# Fitting a helical minibinder to a DUF1353 protein

A tryptophan near the target's C-terminus marks one edge of this binding site. From there, a helical surface of nonpolar side chains, bordered by arginines, runs back toward a proline-containing loop. The target is a DUF1353 domain-containing protein from a Lentisphaerota bacterium, and the binder is a three-helix miniprotein of 94 residues.

Target sequence: MATWKYLLDGDLEHWIADEAAPRFSNPWLMIERDGDGTRIRVRAGYAWDGCTGAPDLPGTRQASCLHDAVYQFAEAIGAASGWSVRAVLRWGDQLFRERMQADGAARPVVWLYFLAVRLFGYAFHAAVRRLRAWRNR

Starting binder: SEEKDAEEYIKEVEKFKKIFQERMKNLGDSKKSKKVKELLKVFLKQSDKNIEYINLFLEDDPKNKKKMEKVKKEILKLKKEINKKIKEIYKLLQ

Every structure and binding outcome here comes from computation, not experiment. All changes are in the binder, and each variant is compared with the parent sequence, meaning the best design up to that point.

## Y to M at position 90

Predicted affinity is about the same with methionine. Y90, in the binder's third helix, rests against target L57, P58 and V109, and M90 keeps the leucine and valine while losing the proline. A flexible nonpolar chain seems an adequate substitute for the ring, but the parent sequence stays.

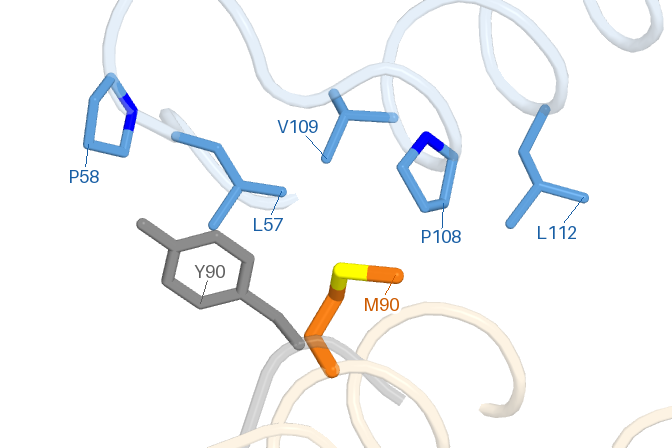
Y to M at position 90 beside target L57, P58 and V109, with the old side chain gray, the new one orange and target residues blue. Here and below, any dashes link polar atoms that lie close in one sampled model; the text counts only contacts that most of the models share.

## Y to R at position 9, R to Q at 23, L to F at 40, F to Q at 57

These changes are predicted to destabilize the complex severely, leaving no reliable binding arrangement. In the parent sequence, Y9 lies against target L119 and Y122 and hydrogen-bonds to the L119 backbone. Binder R23 and L40 touch target W111, while F57 meets target R130. With all four altered, none can be singled out.

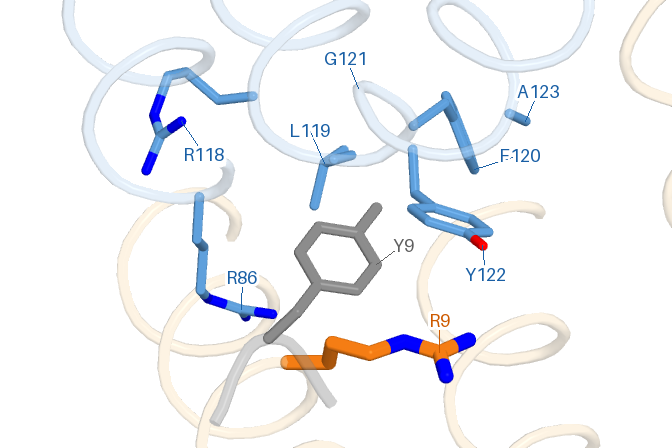
Y to R at position 9, near target R118, L119 and Y122.

## S to E at position 47

Predicted affinity is far lower with glutamate, and the binder's placement becomes uncertain. S47, in the second helix, only grazes target F120. A longer, charged side chain may be hard to bury beside that ring, so even a residue with little contact can be costly to replace.

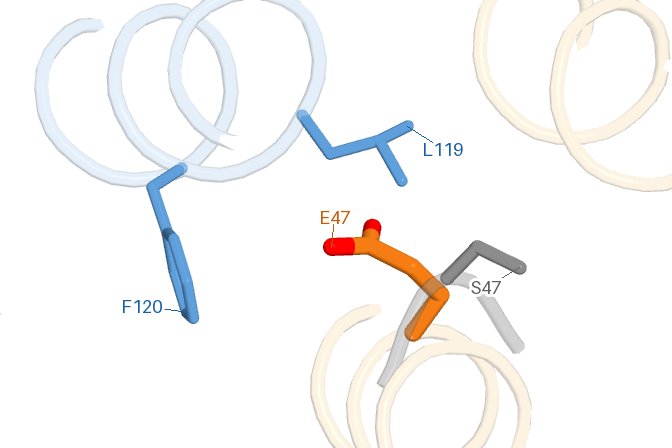
S to E at position 47, beside target L119 and F120.

## F to M at position 20, N to R at 50, I to A at 86, L to A at 93

The model predicts much lower affinity and cannot dock this variant convincingly. Originally, binder F20 touches target L115, N50 touches target A123, I86 meets target P55 and Y113, and L93 meets target P108. The alanines remove nonpolar surface while arginine adds bulk and charge, and either could contribute.

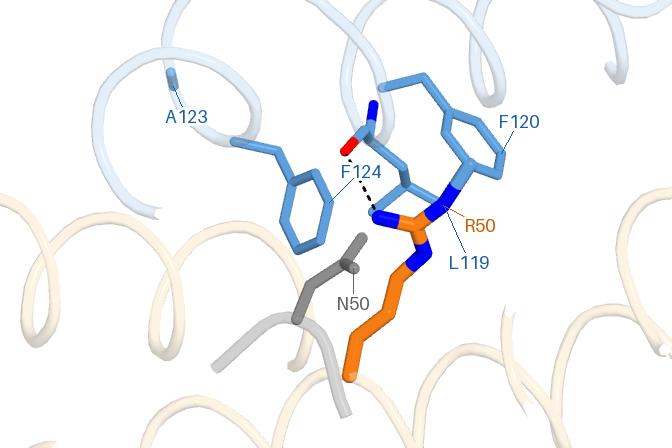
N to R at position 50, near target F120, A123 and F124.

## Y to F at position 9, E to D at 12, V to R at 13, S to M at 33

A large predicted destabilization follows, with no dependable structure of the complex. Phenylalanine lacks the hydroxyl that Y9 offers the target backbone. Aspartate shortens E12, which forms salt bridges with target R86 and R118, and arginine puts charge where V13 meets target L119. S33 has no persistent target contact. The individual costs cannot be separated.

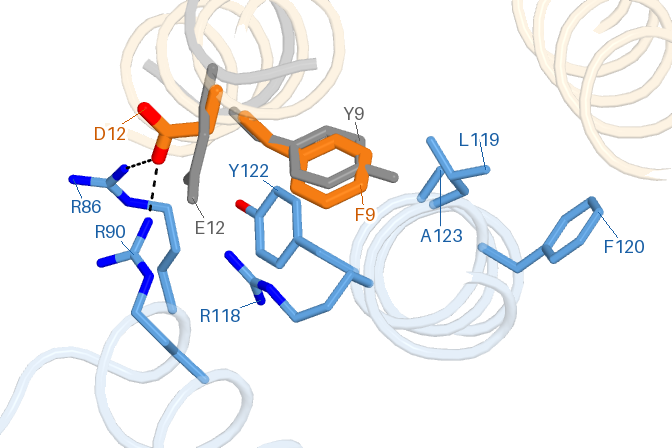
Y to F at position 9 and E to D at 12, near target R86, R118, L119 and Y122.

## E to D at position 12, Q to E at 46, I to F at 54, Y to E at 90

Predicted affinity is far lower, and no clear binding mode emerges. Besides shortening E12, this variant places acids where binder Q46 touches target F120 and where Y90 covers target L57, P58 and V109. It also enlarges I54 against target Y122 and A123. Charge on nonpolar patches is a plausible, though unisolated, cause.

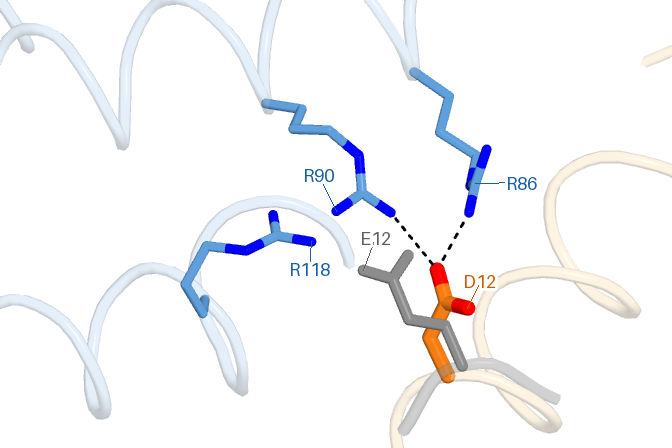
E to D at position 12, near target R86, R90 and R118.

## A to L at position 6, F to R at 20, R to F at 23, L to V at 39

Together these are predicted to destabilize the complex greatly, and its geometry is unresolved. In the parent sequence, binder A6, F20, R23 and L39 contact target Y122, L115, W111 and L112, respectively. Arginine seems a poor partner for the leucine that F20 covers, but the other changes may matter too.

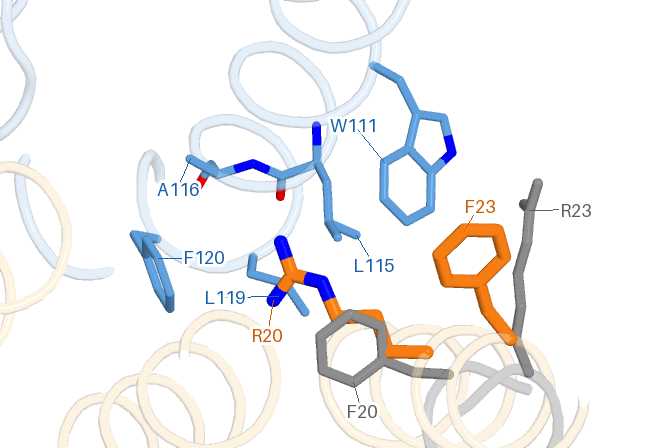
F to R at position 20 and R to F at 23, near target W111 and L115, with the variant overlaid on the earlier design's pose.

## L to Q at position 40, F to D at 57

This pair has much lower predicted affinity and no trustworthy docked position. Binder L40 originally touches target W111, and F57 lies against target R130. An aspartate might be expected to suit that arginine, but any benefit is invisible here, and the old contacts do not reveal which change is responsible.

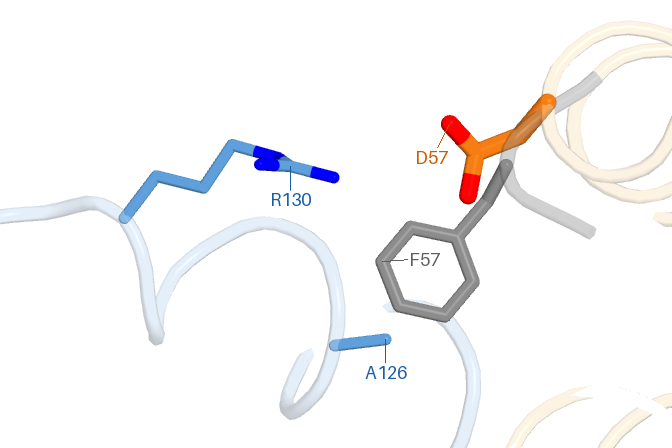
F to D at position 57, beside target A126 and R130.

## I to Y at position 86, Y to F at 90

Predicted affinity is lower for this variant. Y86 keeps the isoleucine's contacts with target P55 and Y113, adds A54 and L112, and hydrogen-bonds to the L112 backbone. F90 gives up target P58 but reaches L112 and Y113. The added contacts do not explain the decline, although two rings may crowd this corner.

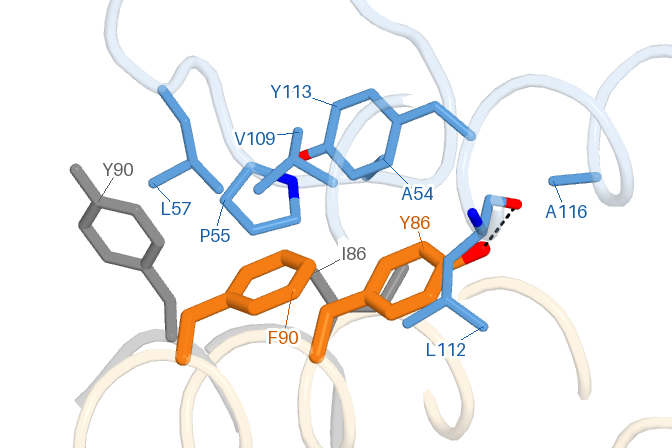
I to Y at position 86 and Y to F at 90, against target P55, L57, L112 and Y113.

## Y to R at position 9, F to L at 20

These changes are predicted to destabilize the complex. R9 hydrogen-bonds to the backbone of target R118, but it loses the tyrosine's packing and brings two positive charges together. L20 no longer holds the phenylalanine's contact with target L115. Repulsion and lost packing could both contribute.

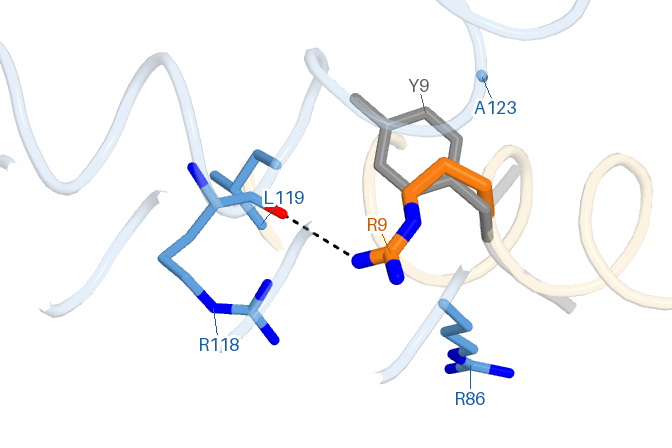
Y to R at position 9, near target R118 and L119, with the old binder overlaid on the new pose.

## Y to L at position 53

Leucine is predicted to stabilize the complex. In the second helix, Y53 touches target A127, whereas L53 contacts both A123 and A127. Alanines leave a shallow nonpolar surface on a helix, which a compact branched side chain probably fits better than a long ring. Elsewhere, binder E8 gains a salt bridge with target R86. This variant becomes the parent sequence.

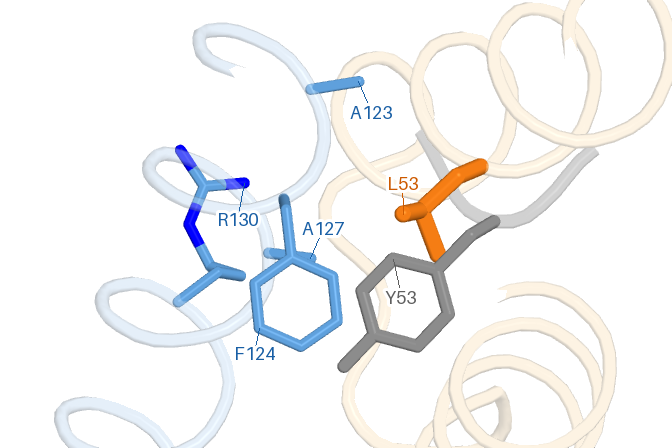
Y to L at position 53, facing target A123 and A127.

## F to N at position 57, K to A at 65

Predicted affinity is higher with this pair. Like the phenylalanine, N57 contacts target A126 and R130 and forms a backbone hydrogen bond with R130. A65 touches target W134, as the lysine does. These unchanged contacts do not explain the gain, though they show that neither large side chain is essential. Both changes are carried forward.

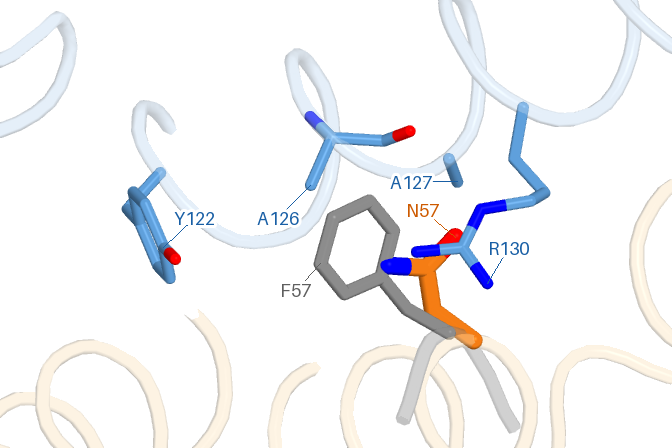
F to N at position 57, beside target A126 and R130.

## I to Y at position 86

On its own, this tyrosine is predicted to destabilize the complex sharply. I86 now sits against target L112 and Y113, and Y86 extends to A54 and P55 as well. Meanwhile, binder I75 and L76 lose target F120, suggesting that the ring disturbs how the third helix sits. Both variants containing Y86 fare worse despite its wider reach.

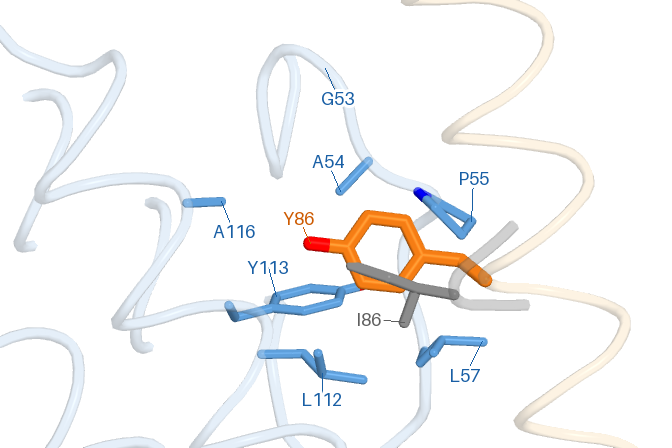
I to Y at position 86, among target A54, P55, L112 and Y113.

## A to G at position 6

Glycine leaves predicted affinity essentially unchanged. In this parent sequence, A6 only brushes target Y122, and G6 does the same. The methyl group apparently contributes little, and the change is not kept.

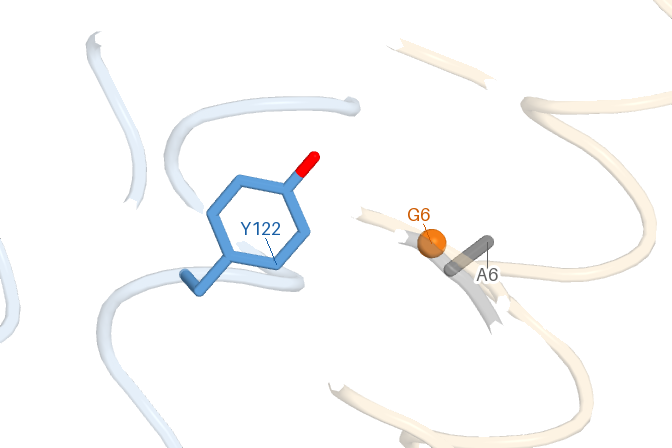
A to G at position 6, beside target Y122.

## E to R at position 12

Reversing this charge lowers predicted affinity. E12, in the first helix, forms salt bridges with target R86 and R118. R12 loses them and sits near the like charge of R118, so the likely cause is attraction turned into repulsion.

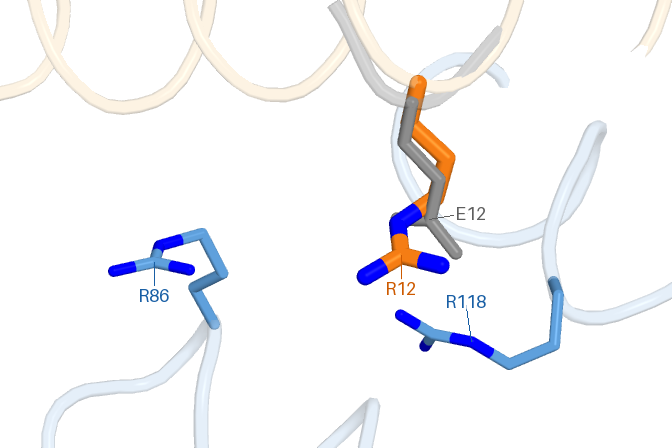
E to R at position 12, near target R86 and R118.

## F to E at position 43, E to M at 69

The predicted stability of the complex hardly moves. F43 covers target L112, A116 and L119, whereas E43 makes only glancing contact with the last two. M69 keeps the glutamate's packing on target L131 but loses its salt bridge with target R135. The contacts do not explain this tolerance, and one change could be masking the other. Neither is kept.

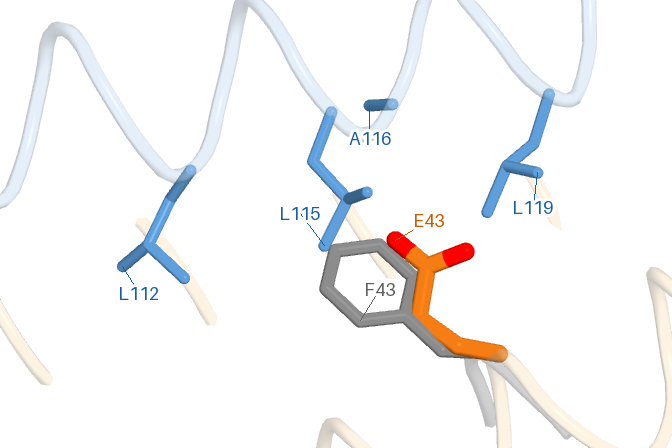
F to E at position 43, facing target L112, A116 and L119.

## N to L at position 83

Predicted affinity is similar with leucine. N83 touches target P55, while L83 touches target Y113 instead, and binder K79 loses a hydrogen bond to the backbone of target T52. The trade appears even, so the parent sequence stands.

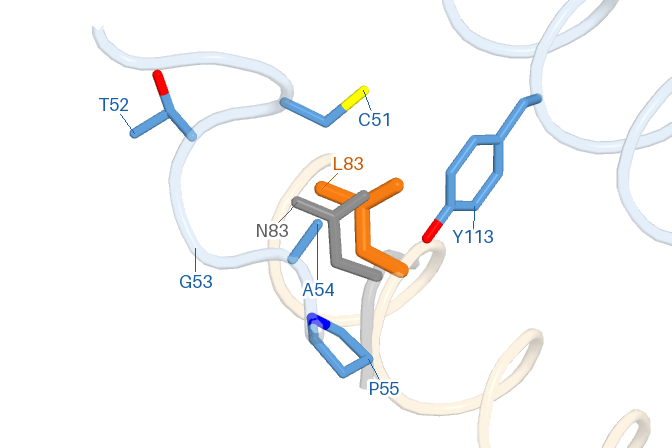
N to L at position 83, near target T52, P55 and Y113.

## A to I at position 6, V to A at 13, L to F at 76, I to T at 82

This combination is predicted to destabilize the complex substantially. The binder shifts, and although I6 gains packing on target Y122, A13 retains little of the valine's contact with target L119. F76 loses the leucine's hold on target F120 and F124, and T82 loses a faint contact with target A116. Lost central packing may be responsible, but no change is isolated.

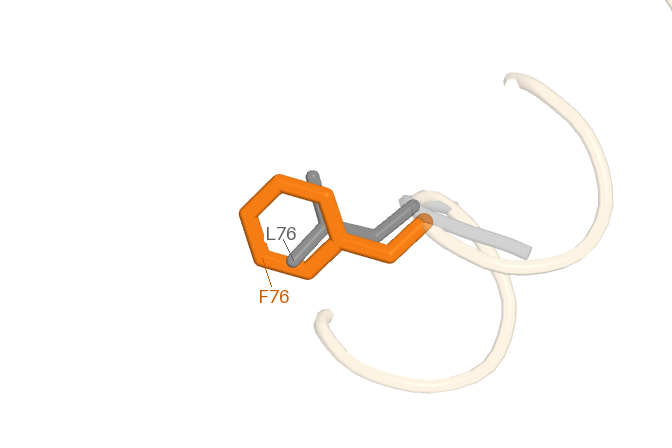
L to F at position 76, with the old binder overlaid on the new pose and no target residue near enough to draw.

## A to F at position 6, R to S at 23, N to D at 50, K to M at 72

These four changes are predicted to stabilize the complex. F6 covers target Y122 and A126, where alanine makes scant contact. K72 touches target F124, while the uncharged M72 also reaches A127, V128 and L131. D50 keeps target A123 but loses the asparagine's hydrogen bond to the L119 backbone. Neither R23 nor S23 engages the target steadily. Broader nonpolar packing is a reasonable explanation, though the credit belongs to the set, and all four are kept.

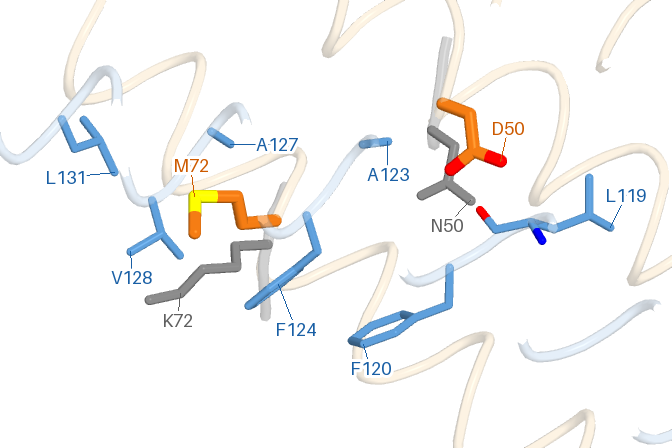
K to M at position 72 and N to D at 50, near target A123, F124, A127, V128 and L131.

## What the target wants from a binder

That variant is the best overall, with a confidently modelled interface and far higher predicted affinity than the start. Its new residues are F6, S23, D50, L53, N57, A65 and M72.

Final binder: SEEKDFEEYIKEVEKFKKIFQESMKNLGDSKKSKKVKELLKVFLKQSDKDIELINLNLEDDPKNAKKMEKVMKEILKLKKEINKKIKEIYKLLQ

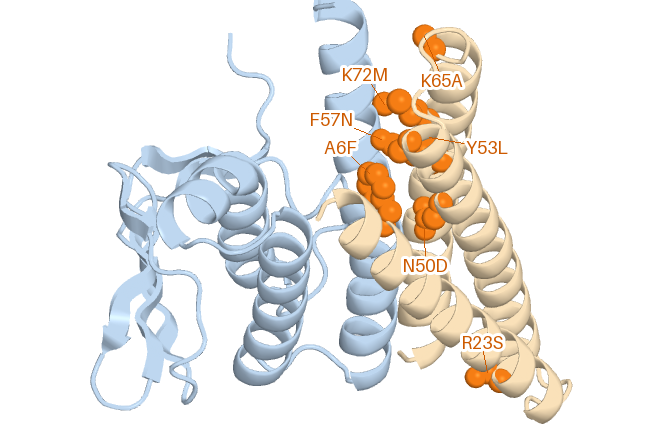
The whole final complex, with the target pale blue, the binder pale orange and side chains that differ from the start as orange spheres.

The predictions favor nonpolar side chains sized to the target's helical surface. Binder L53 suits target A123 and A127, and is the only improvement traced to a single change. Binder M68, M72, I75 and L76 cover the stretch from target F120 to W134. In the first helix, aromatic F6, Y9, F16 and F20 cover target L115 through A126, with Y9 also hydrogen-bonding to the backbone. Near the target's loop, the predictions favor isoleucine over tyrosine at binder position 86, and either tyrosine or methionine at 90.

Around the rim, they favor acids facing the target's arginines: binder E12 pairs with target R90 and R118, D5 with R86, and E2 and D60 with R130. Small residues can serve at binder positions 57 and 65. The predictions argue against arginine at 12, glutamate at 47 and tyrosine at 86 and, less directly, against arginine at 9.